# Nanobody variants against a DUF4936 domain-containing protein

The target is a DUF4936 domain-containing protein from Pseudomonadota.

Target sequence: MTVRIDYFVYYRIEAGREAELLAALATMQASLHAATGIAGRVRRRLDDPSTWMESYEGVSDQYEFEIELGSHAFRHGLYELLAEGSRRHMERFRAPG

Starting nanobody (numbered sequentially, not by an antibody scheme): QLQLVESGGGLVQAGGSMRLSCAASGTLIDVIVGWHRQAPGKQRELVAKIFGGLTVYDDSVKGRFTISRDNTKNTVYLQMNSLKVEDTAVYYCAALDFGAGRKRYWGQGTQVTVSS

The predicted pose of the binder on its target:
């Protein structure tokens, strides 16, 4: 029986860097998928368009995935795109059932 | 408030080597440290960055420059080998601190001049 974990990573982005973020996320999520088999998704917060969210669902190897996620975020420059005062918040949820 | 002090710059002949140091006033845990450079008339550009055991280099310096960190001294180094005239620039140490939210700090810069 394998526990599945869904990851939701959210943060604010500096105004005017949206295209740069989308390009970085496309390459980061492709390389993360190649390394882990986990596809990522991207959403913008409806009520605050400066806030963005990445999601990664169905993860079974928590330790390896978290290392890969952090490594790929660093390599692809995602921290540099954060708005001042923001950080990458991570929430982890068990799949129901 | 993190303060950064660069040292080690100066004049060197092409093909030579130089090591820059960036001393921080506090811990570099949870901090991305990078070296940037700005040549006359050009925009500041990333040269190399380090976080934990991970490093990234600009393509123009790969194989010639090495970034490293000594956490006991809160110091980051840039070893520059096989220097070229086009490496001439003011080199800046930068820190991106995520401990209390994203904050970026810059040093004062140190001049590196590579003569032919």

All structures and binding outcomes here are computed predictions, not measurements.

(1) Adding Val56Ile to the binder should make binding weaker. Val56, in CDR2, rests against target Phe74 and Arg75, whereas the isoleucine variant cannot be placed reliably on the target. The edit adds only a methylene group, which suggests there is little spare room against this helix.

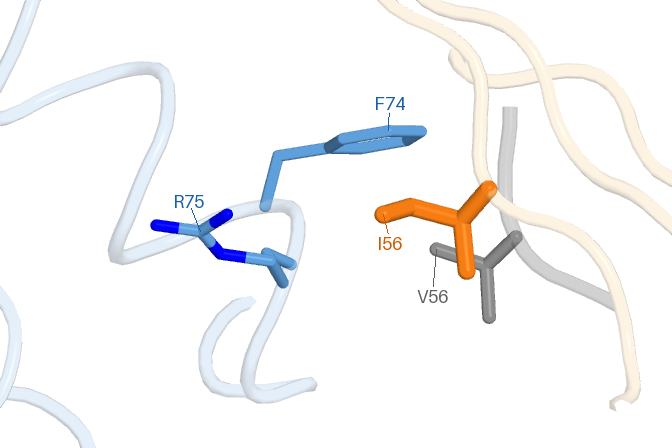
Val56Ile beside target Phe74 and Arg75, with the old side chain gray, the new one orange and target residues blue. These views use one predicted model apiece and draw its polar contacts as dashes; some don't hold up in repeat predictions, and the text doesn't count them.

(2) Binding after Leu54Tyr is predicted to be reduced. In the incumbent, this CDR2 leucine lies against target Ser71 and Phe74. With tyrosine the binding geometry is uncertain, perhaps because a longer, rigid ring fits the helix surface poorly.

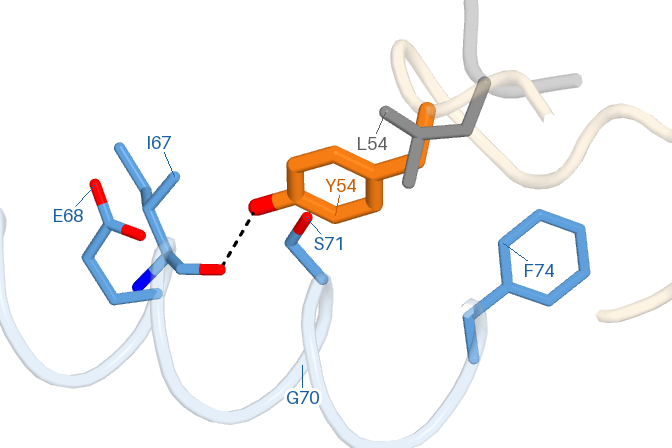
Leu54Tyr with target Ile67, Glu68, Gly70, Ser71 and Phe74.

(3) Against the target, the Lys49Arg/Phe51Asn variant is expected to perform worse than the incumbent. Both original CDR2 residues contact target Phe74, and Lys49 also hydrogen-bonds to its backbone and forms a salt bridge with target Glu80. No dependable complex emerges for the variant. Arginine keeps the charge but alters its geometry, and asparagine removes an aromatic surface, so either could be responsible.

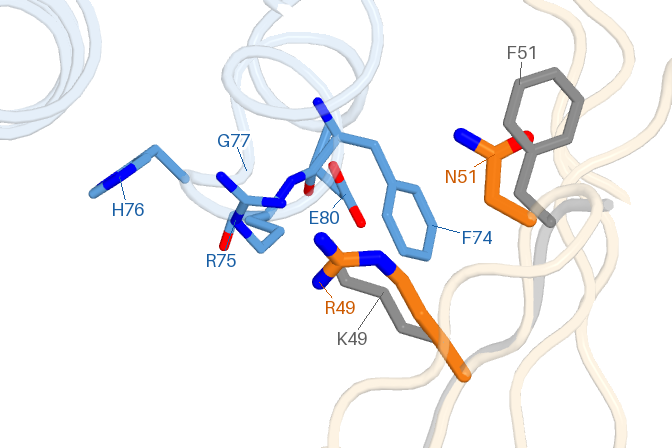
Lys49Arg and Phe51Asn overlaid on the incumbent's pose, near target Phe74 to Gly77 and Glu80.

(4) Adding Phe51Asn and Phe98Trp should weaken binding. Binder Phe51 meets target Phe74, while Phe98, in CDR3, meets target Tyr79 and Leu82. The variant's contacts are unresolved. Phe51Asn is shared with the previous variant, but its effect cannot be separated from that of the bulkier tryptophan.

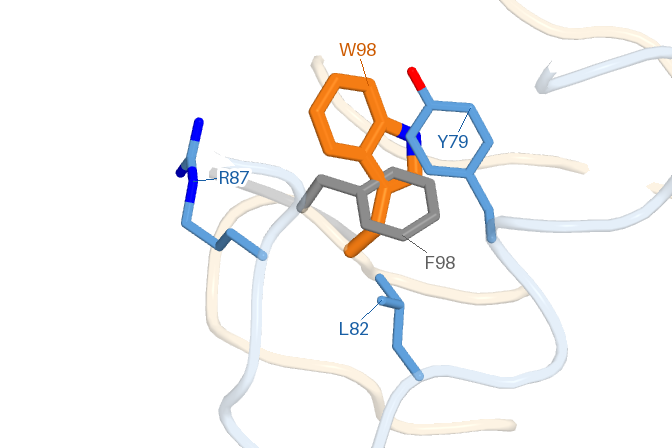
Phe98Trp with target Tyr79, Leu82 and Arg87.

(5) Modelled binding after Ile32Phe is reduced. Ile32, in CDR1, sits against the rings of target Phe74 and Tyr79, and the variant finds no convincing placement. Phenylalanine is also hydrophobic, so size or shape is the likelier difficulty.

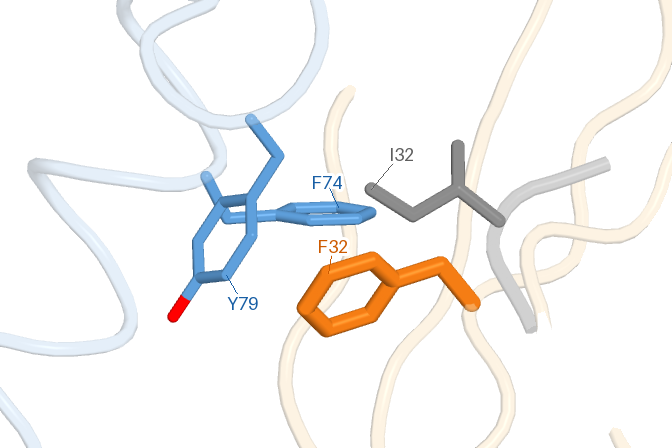
Ile32Phe with target Phe74 and Tyr79.

(6) The Lys49Tyr/Leu54Ile variant is predicted to perform worse than the incumbent, and its position on the target is uncertain. Tyrosine cannot reproduce the lysine's salt bridge to target Glu80, and isoleucine shifts the branch point of a side chain that lies on target Ser71 and Phe74. Either change may matter.

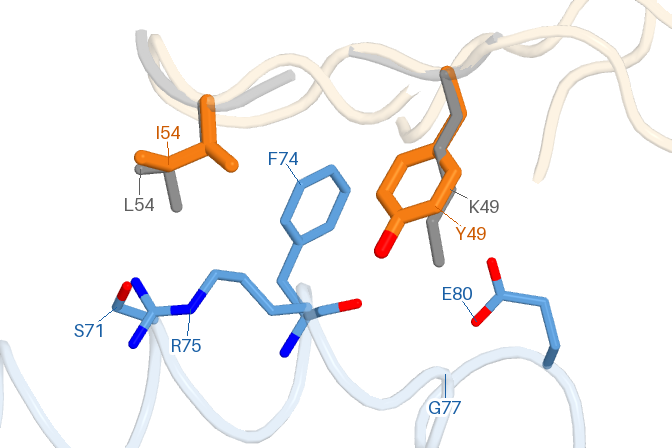
Lys49Tyr and Leu54Ile overlaid on the incumbent's pose, near target Ser71, Phe74 and Glu80.

(7) Adding Phe98Leu should make binding tighter, and this variant becomes the incumbent. The smaller CDR3 side chain keeps its contact with target Tyr79 but gives up target Leu82. Nearby, binder Gly101 gains a backbone-to-backbone hydrogen bond with target Gly85. Leucine may let the loop settle more favorably while still covering the tyrosine ring.

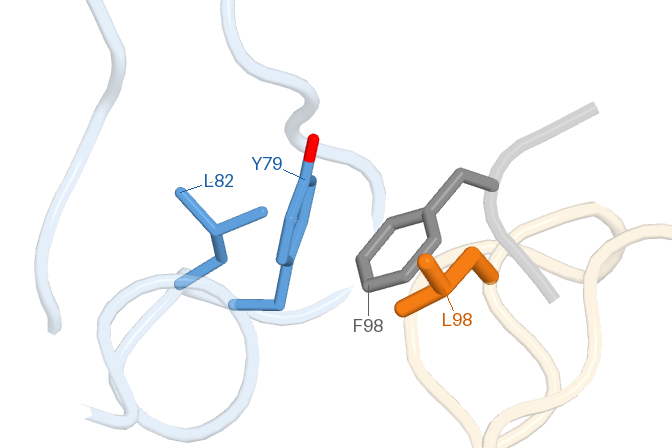
Phe98Leu with target Tyr79 and Leu82.

(8) Predicted binding after Ile50Tyr is essentially unchanged, and the edit is not kept. Either side chain at this CDR2 position only grazes target Phe74. Unlike its neighbors 49 and 51, binder position 50 appears to contribute little to the interface.

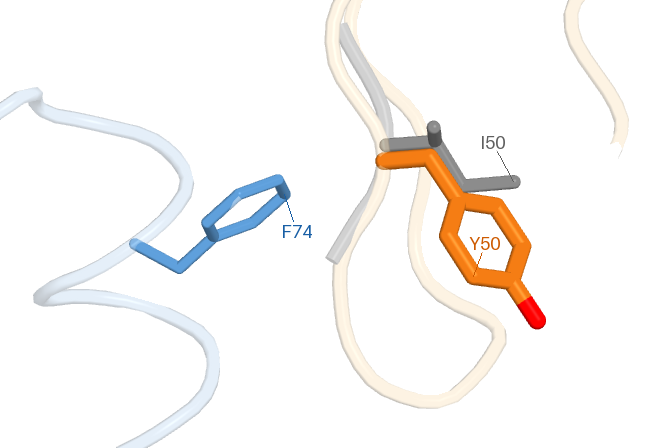
Ile50Tyr with target Phe74.

(9) Against the target, the Leu96Phe variant is expected to perform far worse than the incumbent. Leu96, in CDR3, nestles against target Tyr79 and Glu80, whereas phenylalanine yields no trustworthy arrangement. As at binder position 32, a flat ring seems a poor substitute for a branched aliphatic side chain.

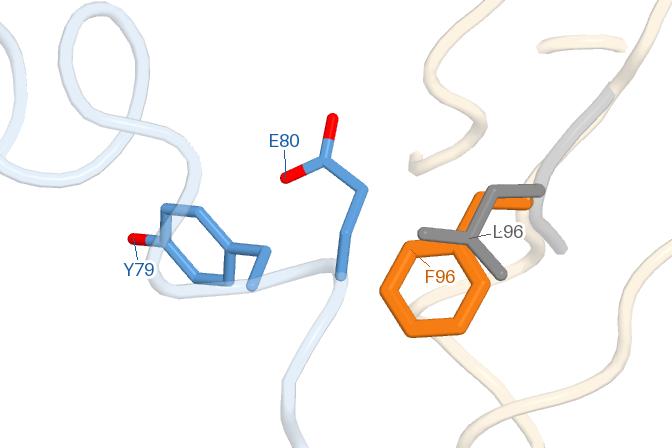
Leu96Phe with target Tyr79 and Glu80.

(10) Adding Leu96Ala and Arg104Ile, both in CDR3, should make binding much weaker. The variant cannot be positioned with confidence. Alanine removes most of the side chain that meets target Tyr79 and Glu80, while Arg104 only brushes that glutamate in the incumbent. Lost packing is a plausible cause, although the arginine's removal may also count.

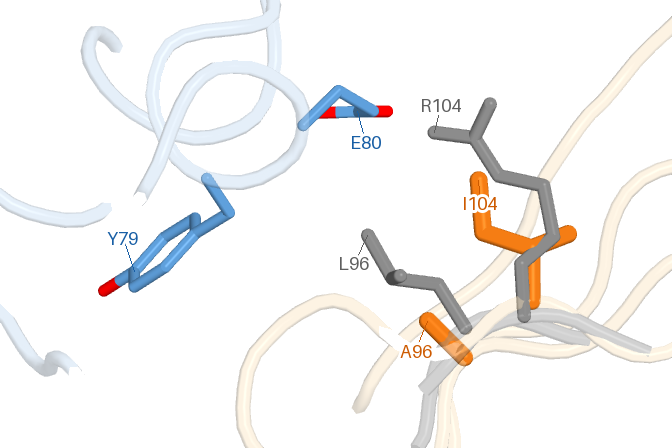
Leu96Ala and Arg104Ile overlaid on the incumbent's pose, near target Tyr79 and Glu80.

(11) Computed binding after Lys49Asn is greatly reduced, with no reliable bound structure. Asparagine is neutral and probably too short to replace the lysine's packing on target Phe74, its hydrogen bond to that backbone and its pairing with target Glu80. Here the edit stands alone, pointing to Lys49 as an anchor of the binder.

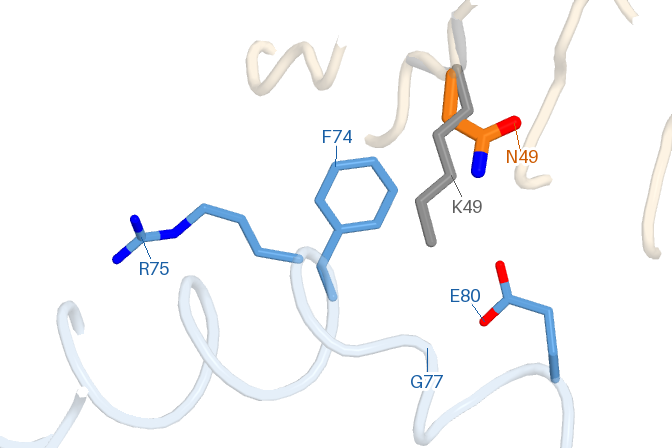
Lys49Asn overlaid on the incumbent's pose, near target Phe74, Arg75, Gly77 and Glu80.

(12) The Gly101Ser variant is predicted to perform better than the incumbent and replaces it. The CDR3 glycine has a backbone hydrogen bond to target Gly85, whereas serine makes no persistent contact. Binder Arg102 takes up the bond to Gly85, leaves target Leu82 and lies against target Arg87, despite their like charges. These contacts do not readily explain the gain, though serine may restrict the loop's flexibility.

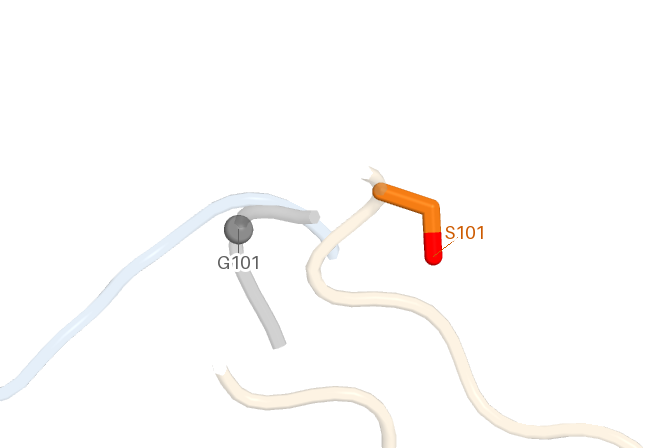
Gly101Ser with the previous binder overlaid on the new pose and no target residue close enough to draw.

(13) Adding Phe51Trp and Arg102Ser should make binding much tighter, and both edits are carried forward. In CDR2, tryptophan keeps the contact with target Phe74 and extends to target Tyr79. In CDR3, Ser102 trades the arginine's contacts with target Gly85 and Arg87 for packing against target Leu82 and a hydrogen bond to the backbone of target Ser86. Binder Ser101 now rests on target Gly85, their backbones hydrogen-bonded. Broader aromatic coverage and relief of charge repulsion could both help, but neither edit is tested alone.

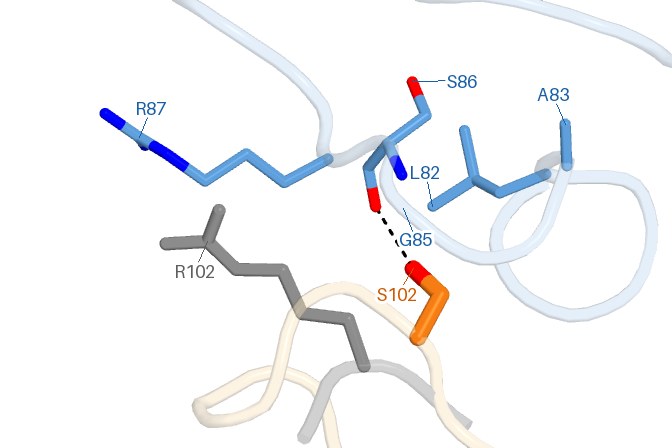
Arg102Ser with target Leu82, Ala83, Gly85, Ser86 and Arg87.

(14) Binding after Lys103Arg is predicted to be about the same, so the incumbent stays. Both side chains are positive, and both merely skim target Glu84 from CDR3. Binder Arg104 gains a contact with that glutamate, without evident benefit.

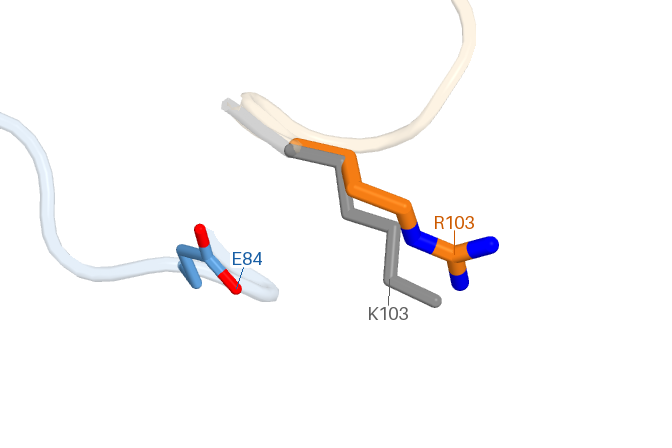
Lys103Arg with target Glu84.

(15) Against the target, the Ile32Thr/Val56Gln variant is expected to perform far worse than the incumbent. Binder Ile32 and Val56 share target Phe74 and also touch target Tyr79 and Arg75, respectively. The variant has no well-defined binding mode. Both edits bring polar groups to largely nonpolar contacts, a likely cost that cannot be apportioned between them.

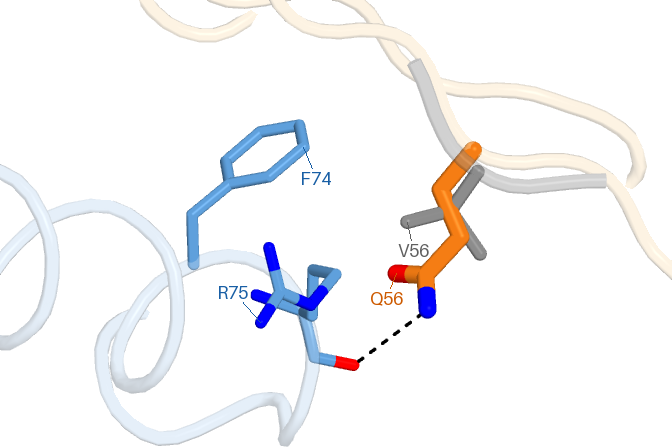
Val56Gln with target Phe74 and Arg75.

(16) Adding Leu96Ala and Ser101Ala should weaken binding greatly. Ala96 loses the leucine's hold on target Tyr79 and Glu80, and Ala101 scarcely reaches target Gly85, where serine packs and forms a backbone hydrogen bond. Binder Trp51 also loses target Tyr79, suggesting that the disturbance spreads beyond CDR3. Both variants containing Leu96Ala fare badly, but neither isolates it.

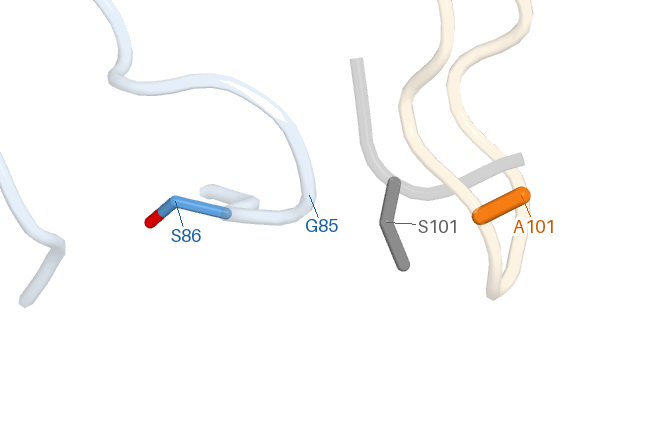
Ser101Ala with target Gly85 and Ser86.

(17) Modelled binding after Lys103Tyr and Arg104Tyr is sharply reduced. In this incumbent, Arg104 hydrogen-bonds to the backbones of target Glu80 and Leu82, despite lying near target Arg17, whereas Tyr104 only brushes Glu80. Tyr103 sits more closely on target Glu84 than the lysine does, but binder Ser101 loses its backbone bond to target Gly85. The lost hydrogen bonds probably outweigh the added packing.

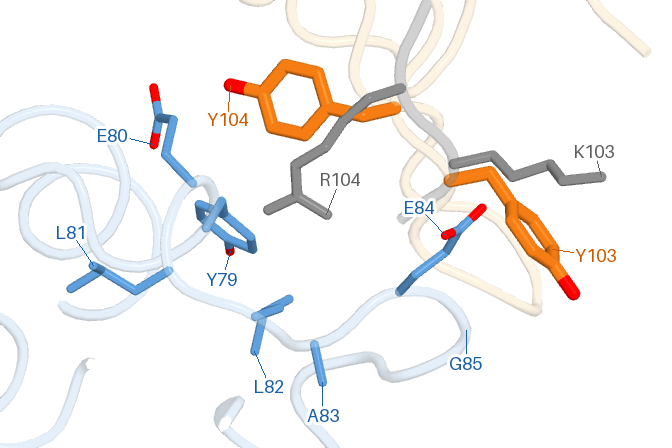
Lys103Tyr and Arg104Tyr with target Tyr79 through Gly85.

The best design overall is variant 13, which carries Phe51Trp, Phe98Leu, Gly101Ser and Arg102Ser. It is predicted to bind far better than the starting nanobody, and its interface is modelled with confidence.

Final sequence: QLQLVESGGGLVQAGGSMRLSCAASGTLIDVIVGWHRQAPGKQRELVAKIWGGLTVYDDSVKGRFTISRDNTKNTVYLQMNSLKVEDTAVYYCAALDLGASSKRYWGQGTQVTVSS

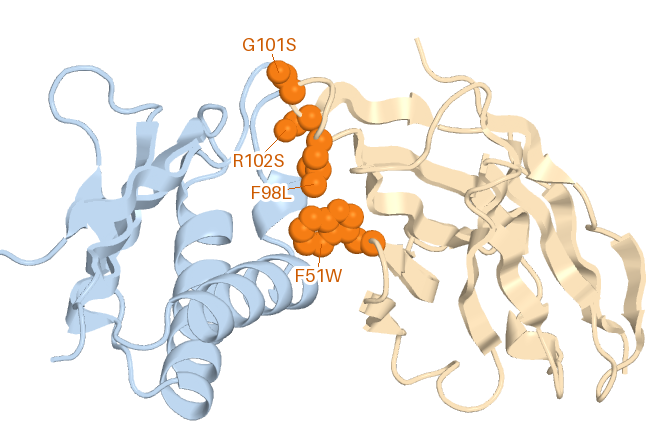
The final complex, with the target pale blue, the binder pale orange and side chains that differ from the start as orange spheres.

The predictions favor a closely fitted hydrophobic surface over target Phe74 and Tyr79. The binder supplies it with aliphatic side chains at Ile32, Leu54, Val56, Leu96 and Leu98, and a large aromatic at position 51, where tryptophan reaches both rings. Beside this patch, they favor lysine at binder position 49, linking the target's Phe74 backbone and Glu80.

Along target Glu80 to Ser86, the predictions favor hydrogen bonds to the backbone, made by small residues at binder positions 101 and 102, both serine here, and by Arg104. Binder positions 50 and 103 tolerate the single edits tried. Changes to avoid are extra bulk at binder positions 32, 54, 56 and 96, and replacement of Lys49. On the less certain evidence of paired edits, the predictions also disfavor polar side chains in the hydrophobic patch, alanine at 96, loss of Arg104, and a positive charge at 102 beside target Arg87.